Nanobody changes at the surface of echA8

The target is the putative enoyl-CoA hydratase echA8 from Bacillales: MFNYETIQVNDEKPVLRVNLNRPEKANAMNAQMNQELDDVITRVRQNHDYRVIVFTGNGRVFSAGADMKEMSGILKDNPTDTTWIREDQLQRHEFLHKFDTLDQITVAAINGPMRGAGMALAMVCDFRIMAEEADGGLPEIERGLFFSGGGTPRLVNLVGPLKAKELIMLGETFTAEEADKMGLVNKVVPREELEAATDELVGKLTAKSFAPLRISKKIVNAAVPAIDPLLYYDAELQEAVMTAGGTADQMAGFEKAKK

The starting binder is a nanobody: QWQLVESGGGLVQAGGSLRLSCTASGFDFSYISMGWYRQTAGNEREWVAFIGFSGETDYADSVKGRFTISRDNAKNTVYLQMNSLKPEDTAVYYCAASASLDDKFRDFVDYWGQGTPVTVSS

Predicted complex (target, then binder):
């Protein structure tokens, strides 16, 4: 039984459908949603009755990414002890790694805008179908941060370093058409066709024998250049950036009175 | 304490102009996106204008060309200049603040002002 507060899980074996379910908060990924996402993939990874997992957002948005209001509150409550930043970033790395190594095939049905950690969730899926009306972006640079937690090497592997620098360093949004042209998504369809296109892909995947399918995923992933272990130190670097003064003030736009 | 205080509302004749102001206190205005919404009796609030913290703007179709949003970060104030007013513009106008970086997320308002009534007589 999958009973969660911030995600909605529909058990349709061999398919599991996971909907981000904070639509009134733009599906912002707070600590509870991160824990629930980790829990659901942990519970299914050893259960081969599930073969495909589909991720999408309830409401208009796929995900706005990290919950900035929650992060601002944590900074206020912990003005001198910043180890939570490093721990949060390392947990993001561990989550993406666990996700990459799932036997199940993962599909992102990108129903609307995605930003930051929300885009990272879509990128770590094996397949991505994107609504024509959706867009994406990595706005961390605009807040005095950088794209961290394991997302950058995955972006580089998908679009190459030139396009990755553009997306990360300029922080500008891109359309679904642009996502398709740079190889970020498998298919773009009108929003009203998203569910049908996703079900078509899922049907093709579930029609395959699972063992060769999951082994093929692992072989493809193993052929990608190894992620340098030093990239896990981006957790330490994000802590340093966030504690350099200006970022805390920028994020504390909600919490200026922290001083 | 986060506060948004609107001013500048009132009664004006059709075809006239009005300038609304919204002053923020208790936070750093420079990193917050701002907007204006309006509400008529019995209806949901509708979006009117958006200004991002970096200065990009967008407007509802019903007000394009007539309304201008601007911000003065030194005064923690956002303005709505309303020209060529119509009786249909009669509403309570609300200032809104959001941590969102762009207009795709303008619907996710973190803080609201108390509202300032605007009446446009025919």
């Amino acid at each position: 039984m999958f009973n969660y507060e911030t995600i909605q899980v529909n058990d349709e074996k061999p398919v599991l459908r996971v909907n981000l379910n904070r639509p009134e908060k733009a599906n912002a990924m707070n600590a509870q949603m991160n824990q629930e996402l980790d829990d659901v993939i942990t519970r299914v990874r050893q259960n081969h009755d599930y073969r495909v997992i589909v991720f999408t957002g309830n409401g208009r948005v796929f995900s706005a990414g990290a919950d900035m209001k929650e992060m601002s509150g944590i900074l206020k409550d912990n003005p001198t002890d910043t180890t939570w930043i490093r721990e949060d970033q390392l947990q993001r790395h561990e989550f993406l790694h666990k996700f990459d190594t799932l036997d199940q095939i993962t599909v992102a049905a990108i129903n609307g805008p995605m930003r930051g950690a929300g885009m990272a969730l879509a990128m770590v899926c094996d397949f991505r179908i994107m609504a024509e009306e959706a867009d994406g972006g990595l706005p961390e640079i605009e807040r005095g941060l950088f794209f961290s937690g394991g997302g950058t090497p995955r972006l580089v592997n998908l679009v190459g370093p030139l396009k990755a620098k553009e997306l990360i360093m300029l922080g500008e949004t891109f359309t679904a058409e642009e996502a398709d042209k740079m190889g970020l998504v498998n298919k773009v369809v009108p929003r009203e066709e998203l569910e049908a296109a996703t079900d078509e892909l899922v049907g093709k995947l579930t029609a395959k024998s699972f063992a060769p399918l999951r082994i093929s995923k692992k072989i493809v992933n193993a052929a990608v250049p190894a992620i340098d272990p030093l990239l896990y130190y981006d957790a330490e670097l994000q802590e340093a950036v966030m504690t350099a003064g200006g970022t805390a003030d920028q994020m504390a736009g909600f919490e200026k009175a922290k001083k | 304490q986060w506060q948004l205080v609107e001013s500048g509302g009132g009664l004006v004749q059709a075809g006239g102009s009005l300038r609304l102001s919204c002053t923020a206190s208790g936070f750093d205005f420079s990193y917050i996106s701002m907007g204006w919404y309006r509400q008529t009796a019995g209806n949901e609030r509708e979006w009117v204008a958006f200004i991002g913290f970096s200065g990009e703007t967008d407007y509802a179709d019903s007000v394009k060309g007539r309304f201008t949003i601007s911000r003065d970060n030194a005064k923690n104030t956002v303005y709505l200049q309303m020209n060529s007013l119509k009786p249909e513009d009669t509403a309570v106008y609300y200032c809104a603040a959001s941590a969102s970086l762009d207009d795709k997320f303008r619907d996710f308002v973190d803080y609201w002002g108390q509202g300032t009534p605007v009446t446009v007589s025919s």

Numbering is sequential along each chain. The target site includes a helical stretch from Met68 to Lys76, another around Thr247 and Phe254, the charged pair Glu142 and Arg143, and loops bearing Ala26, Arg60, Val61 and Arg115. The binder initially engages through its CDR3 loop, where Asp102 and Asp107 form salt bridges and Phe105 and Phe108 rest on the target's loops. All structures and outcomes here are computed rather than measured, so effects on binding are at best plausible estimates.

What follows from p.Asp28Ile/p.Glu56Lys, at two binder positions without steady target contacts? The design is superior by the score and becomes the current lead. The pose shifts, and Ile28 in CDR1 lies against target Ser72, Leu75, Thr247 and Phe254, its backbone hydrogen-bonding to Ser72. Lys56 finds no steady partner. Isoleucine probably suits this partly nonpolar patch, though the two changes cannot be separated.

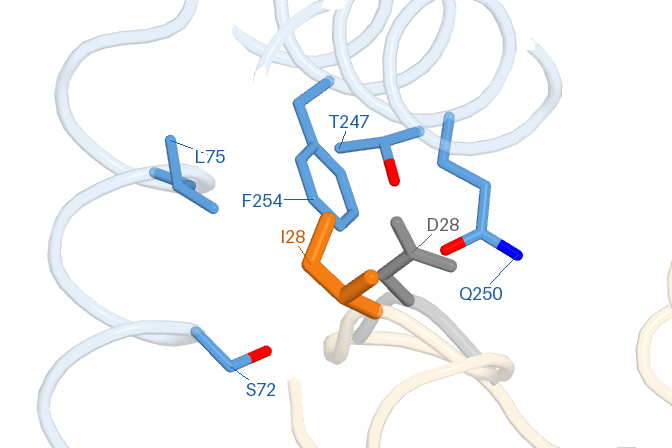
Binder p.Asp28Ile is shown by target Ser72, Leu75 and Phe254, with the old side chain gray, the new orange and target residues blue. Each close-up shows one of several predicted models, with close polar atoms joined by dashes; the text goes by what most predictions agree on, which may be fewer bonds.

Binder Gly26 grazes target Lys76 and Phe254, while binder Asp102 forms a salt bridge with target Arg115. How does p.Gly26Ala/p.Asp102Gly fare? It is expected to reduce affinity greatly, and no reliable pose emerges. Losing the charge pair is a plausible cause, but Ala26 may contribute.

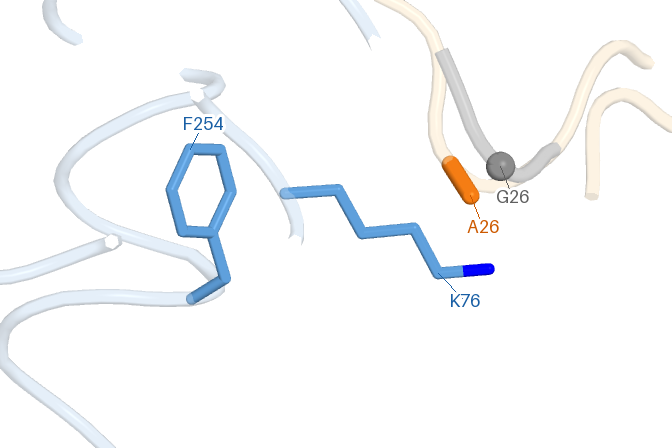
Binder p.Gly26Ala is shown with target Lys76 and Phe254.

What about p.Ile28Val/p.Ser54Tyr, which shortens the residue on the target's Leu75 patch and replaces a CDR2 serine hydrogen-bonded to target Glu142? This design is far inferior by the score and cannot be placed with confidence. Valine may cover too little surface, or tyrosine may crowd its surroundings.

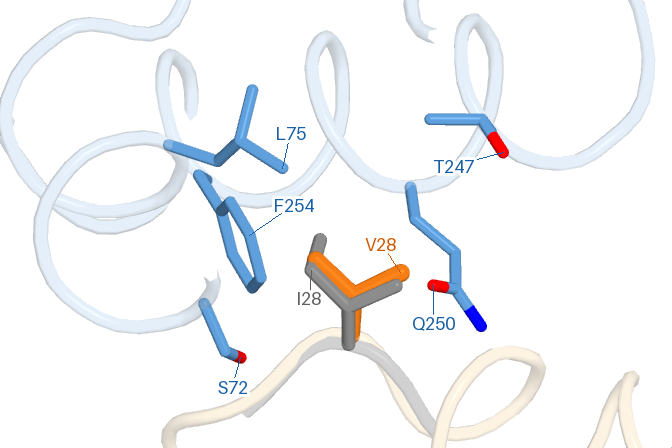
Binder p.Ile28Val appears with target Ser72, Leu75, Thr247 and Phe254.

Binder Phe27 brushes target Ser72, Gln250 and Phe254, and binder Phe108 rests on target Glu24, Ala26, Arg60 and Val61. What does p.Phe27Tyr/p.Phe108Trp do? It is expected to reduce affinity. Trp108 adds a hydrogen bond to the target's Pro23 backbone, but Tyr27 has no steady contact, and binder Phe29 and Lys104 lose backbone hydrogen bonds. The larger rings may unsettle their neighbours.

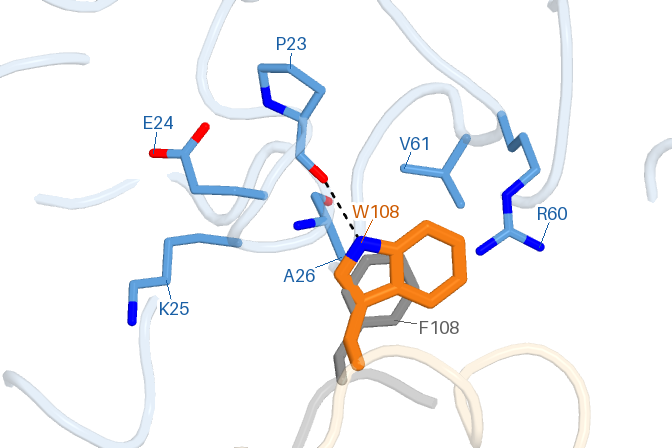
Binder p.Phe108Trp is drawn with target Pro23 through Ala26, Arg60 and Val61.

Binder Ile32 has no steady partner, so how does p.Ile32Phe compare? It is expected to enhance affinity and is carried forward. Phe32 lies against target Lys69 and Ser72, and binder Tyr31 also gains Ser72, although binder Ser54 loses its hydrogen bond. The ring probably reaches a helix that isoleucine cannot.

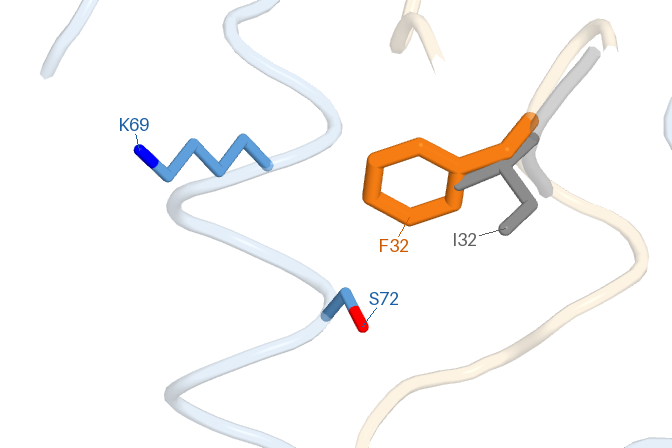
Binder p.Ile32Phe is shown beside target Lys69 and Ser72.

Binder Tyr31 contacts target Met68, Ser72, Leu75 and Leu145, while binder Phe53 leans on target Glu142 and Arg143. What comes of p.Tyr31Asp/p.Phe53Gln? The result is far inferior to the current lead by the score, with no dependable pose. Replacing both rings with polar groups likely removes useful packing.

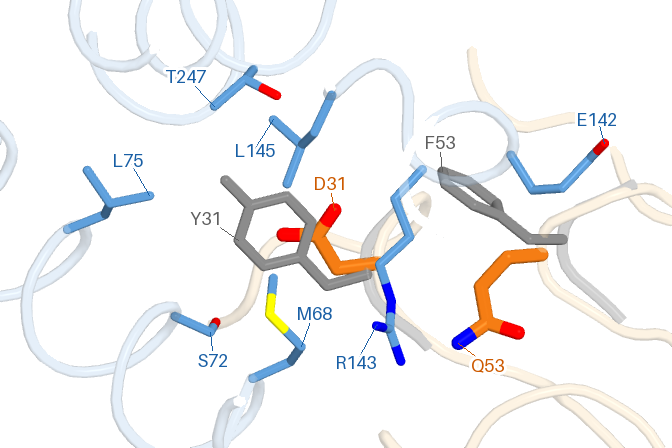
Binder p.Tyr31Asp/p.Phe53Gln appears with target Met68, Leu75, Glu142 and Arg143.

How does p.Ile28Asn/p.Phe53Tyr fare, altering the residues against target Leu75 and Arg143, respectively? A large reduction in affinity is expected, and the pose is uncertain. Asparagine may be too polar for the patch, though tyrosine's added hydroxyl could also matter.

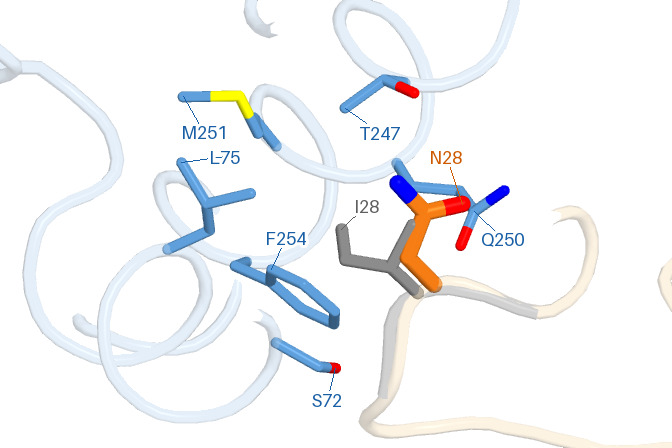
Binder p.Ile28Asn is drawn with target Leu75, Thr247 and Phe254.

Binder Asp110 sits against target Lys69. What is the effect of p.Asp110Tyr? The design is inferior by the score. Tyr110 keeps that contact, but binder Ala99 loses its own with the lysine, and binder Asp107 loses its salt bridge to target Arg60. A negative charge may suit the lysine better than a ring.

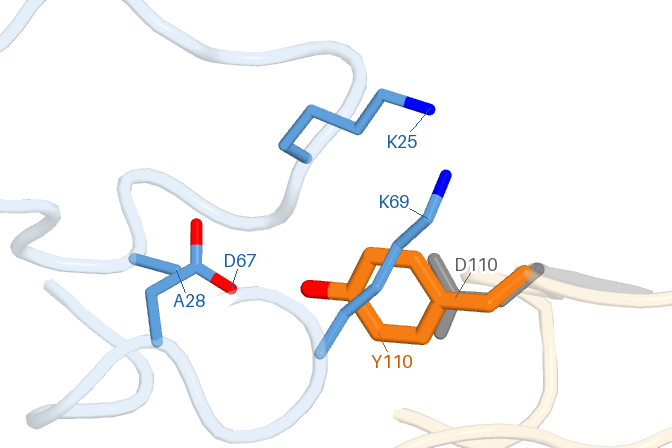
Binder p.Asp110Tyr is shown with target Lys25, Asp67 and Lys69.

What happens when p.Tyr31Glu alone replaces the ring lying on target Met68 and Leu75? The change is expected to reduce affinity. Glu31 hydrogen-bonds to target Ser72 and keeps the backbone bond to target Arg143, but leaves those nonpolar partners, while binder Ile28 and Phe29 lose backbone hydrogen bonds. The ring seems to help seat CDR1.

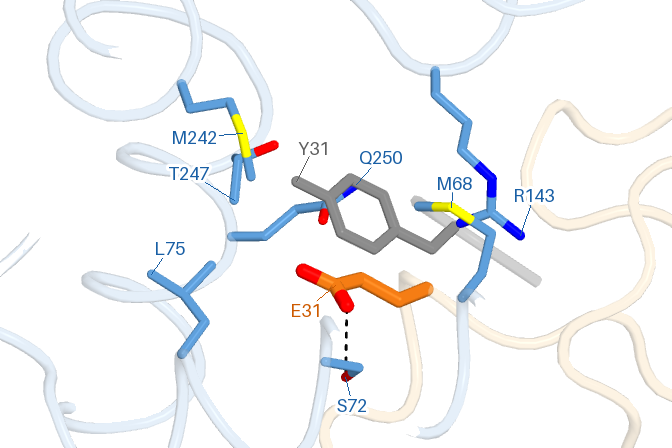
Binder p.Tyr31Glu appears with target Met68, Ser72, Leu75 and Arg143.

Binder Phe32 rests on target Lys69 and Ser72, and binder Ser100 skims target Arg143. Where does p.Phe32Asn/p.Ser100Glu stand? By the score, it is inferior. Asn32 has no steady contact, Glu100 makes only glancing ones, and binder Ile28 and Phe29 again lose hydrogen bonds. This fits a role for the ring without isolating it.

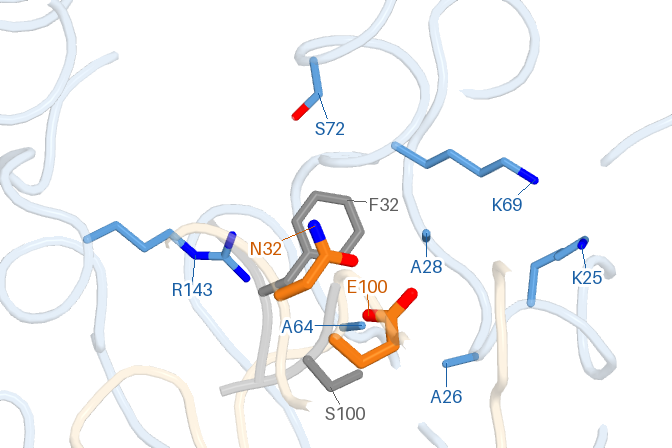
Binder p.Phe32Asn/p.Ser100Glu is drawn with target Lys25, Lys69, Ser72 and Arg143.

How does p.Asp110Trp, replacing the aspartate beside target Lys69, turn out? It is expected to reduce affinity. Trp110 spreads over target Lys25, Ala28, Asp67 and Lys69, while binder Ala99 loses its Lys69 contact. The wider coverage apparently fails to offset the lost charge or local rearrangement.

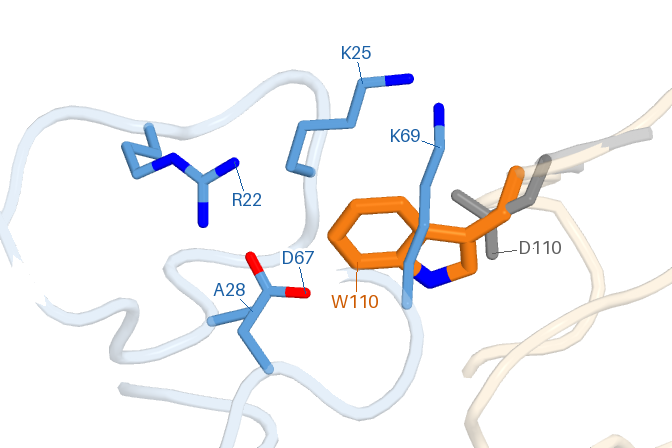
Binder p.Asp110Trp is shown with target Lys25, Ala28, Asp67 and Lys69.

In the current lead, Ser54 touches target Glu142 and binder Leu101 has no steady partner. What does p.Ser54Gly/p.Leu101Ile bring? It is about level by the score and is not kept. Ile101 meets target Arg115 and Pro139, while Gly54 scarcely reaches the glutamate, so gain and loss may cancel.

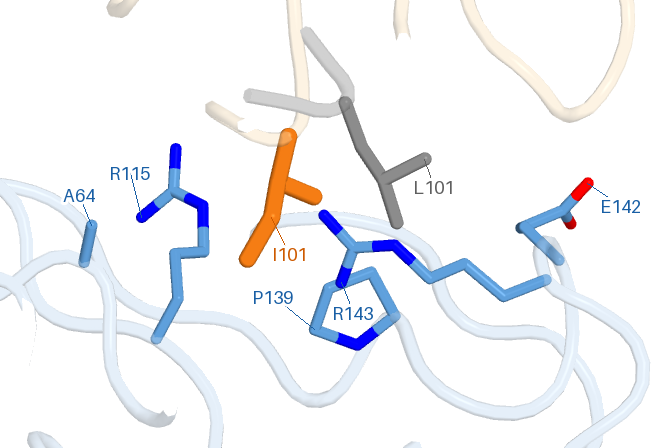
Binder p.Leu101Ile appears with target Arg115 and Pro139.

Binder Gly52 lacks a steady contact, and binder Phe105 now only grazes target Arg60. What about p.Gly52Thr/p.Phe105Leu? The design is superior by the score and becomes the current lead. Thr52 hydrogen-bonds to target Glu142, and Leu105 settles on target Val61 and Pro113. Binder Ser30 and Tyr31 gain hydrogen bonds to target Thr247 and the Met242 backbone, respectively. The new hydroxyl, a snugger nonpolar fit, or both could be responsible.

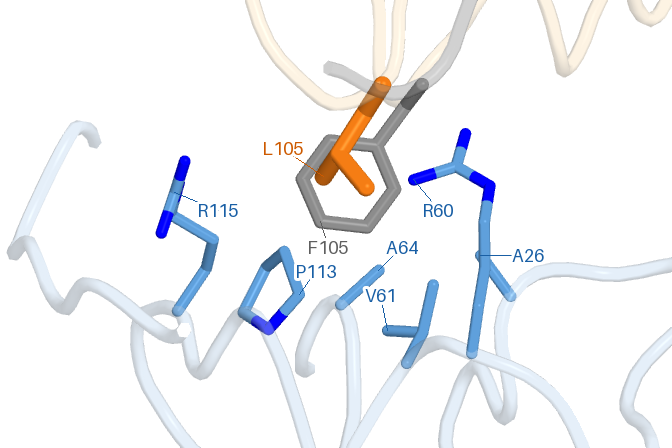
Binder p.Phe105Leu is drawn with target Arg60, Val61 and Pro113.

What follows from p.Ser30Lys/p.Phe108Leu, replacing the serine bonded to target Thr247 and the ring spanning target Glu24 through Ala26, Arg60 and Val61? The pair is expected to reduce affinity sharply. Lys30 merely brushes target Arg143, Leu108 retains only target Ala26, and CDR1 loses backbone bonds to target Gln250. Weakening two separate patches may explain the size of the drop.

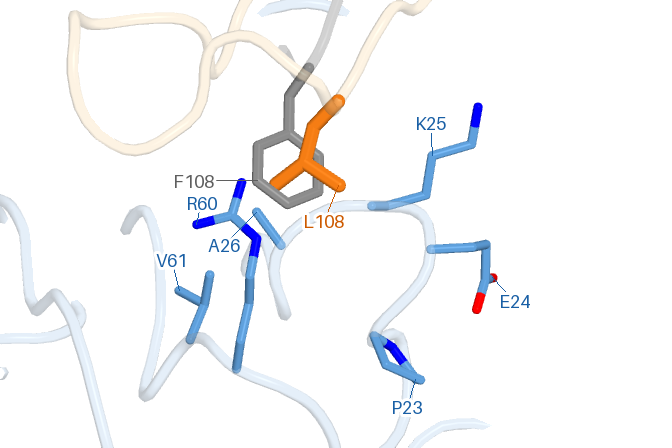
Binder p.Phe108Leu is shown with target Glu24, Ala26, Arg60 and Val61.

How does p.Asp102Gln compare, putting an amide in place of the acid paired with target Arg115? It is inferior by the score. Gln102 only skims target Pro139, and binder Ser30, Tyr31 and Thr52 lose hydrogen bonds. A neutral amide cannot form the salt bridge, which probably helps position the binder.

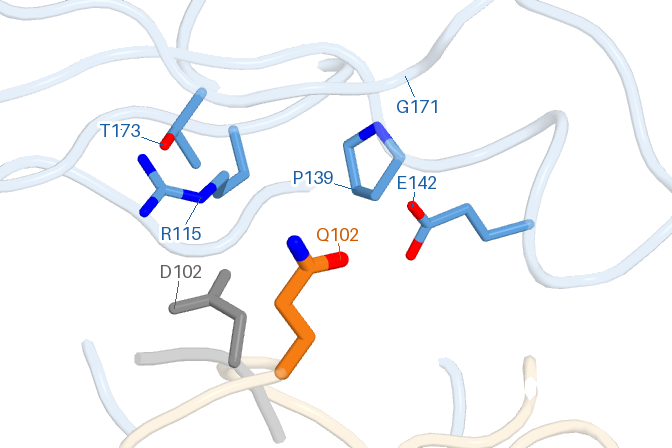
Binder p.Asp102Gln appears with target Arg115, Pro139 and Glu142.

The best design overall carries p.Asp28Ile/p.Ile32Phe/p.Gly52Thr/p.Glu56Lys/p.Phe105Leu. It is far superior to the start by the score, and its interface is predicted with confidence.

Its sequence is: QWQLVESGGGLVQAGGSLRLSCTASGFIFSYFSMGWYRQTAGNEREWVAFITFSGKTDYADSVKGRFTISRDNAKNTVYLQMNSLKPEDTAVYYCAASASLDDKLRDFVDYWGQGTPVTVSS

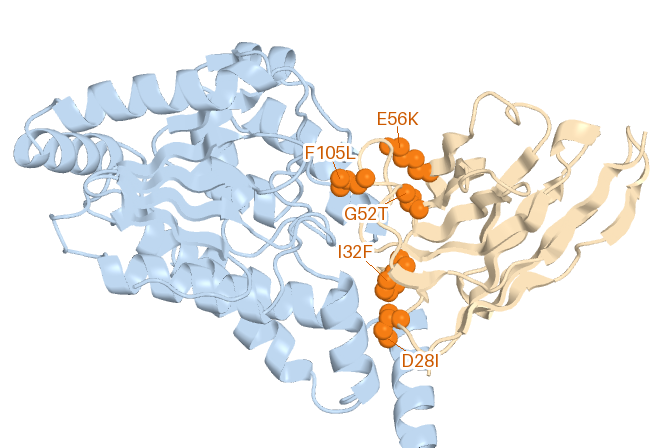
The final complex shows the target in pale blue, the binder in pale orange and the changed side chains as orange spheres.

The predictions favor a binder that engages with all three CDR loops. In CDR1, they favor nonpolar Ile28 and aromatic Tyr31 and Phe32 against the target's helices, with Ser30 bonding to target Thr247. In CDR2, the small hydroxyl-bearing Thr52 and Ser54 meet target Glu142, and binder Phe53 covers target Arg143. In CDR3, acidic Asp102, Asp107 and Asp110 face target Arg115, Arg60 and Lys69, respectively, while binder Leu105 and Phe108 supply nonpolar packing around target Val61.

Single changes support the ring at binder position 32 and argue against glutamate at 31, a neutral amide at 102 and large rings at 110. Paired changes suggest, less firmly, avoiding smaller or polar residues at 28 and replacements for Phe53 or Phe108.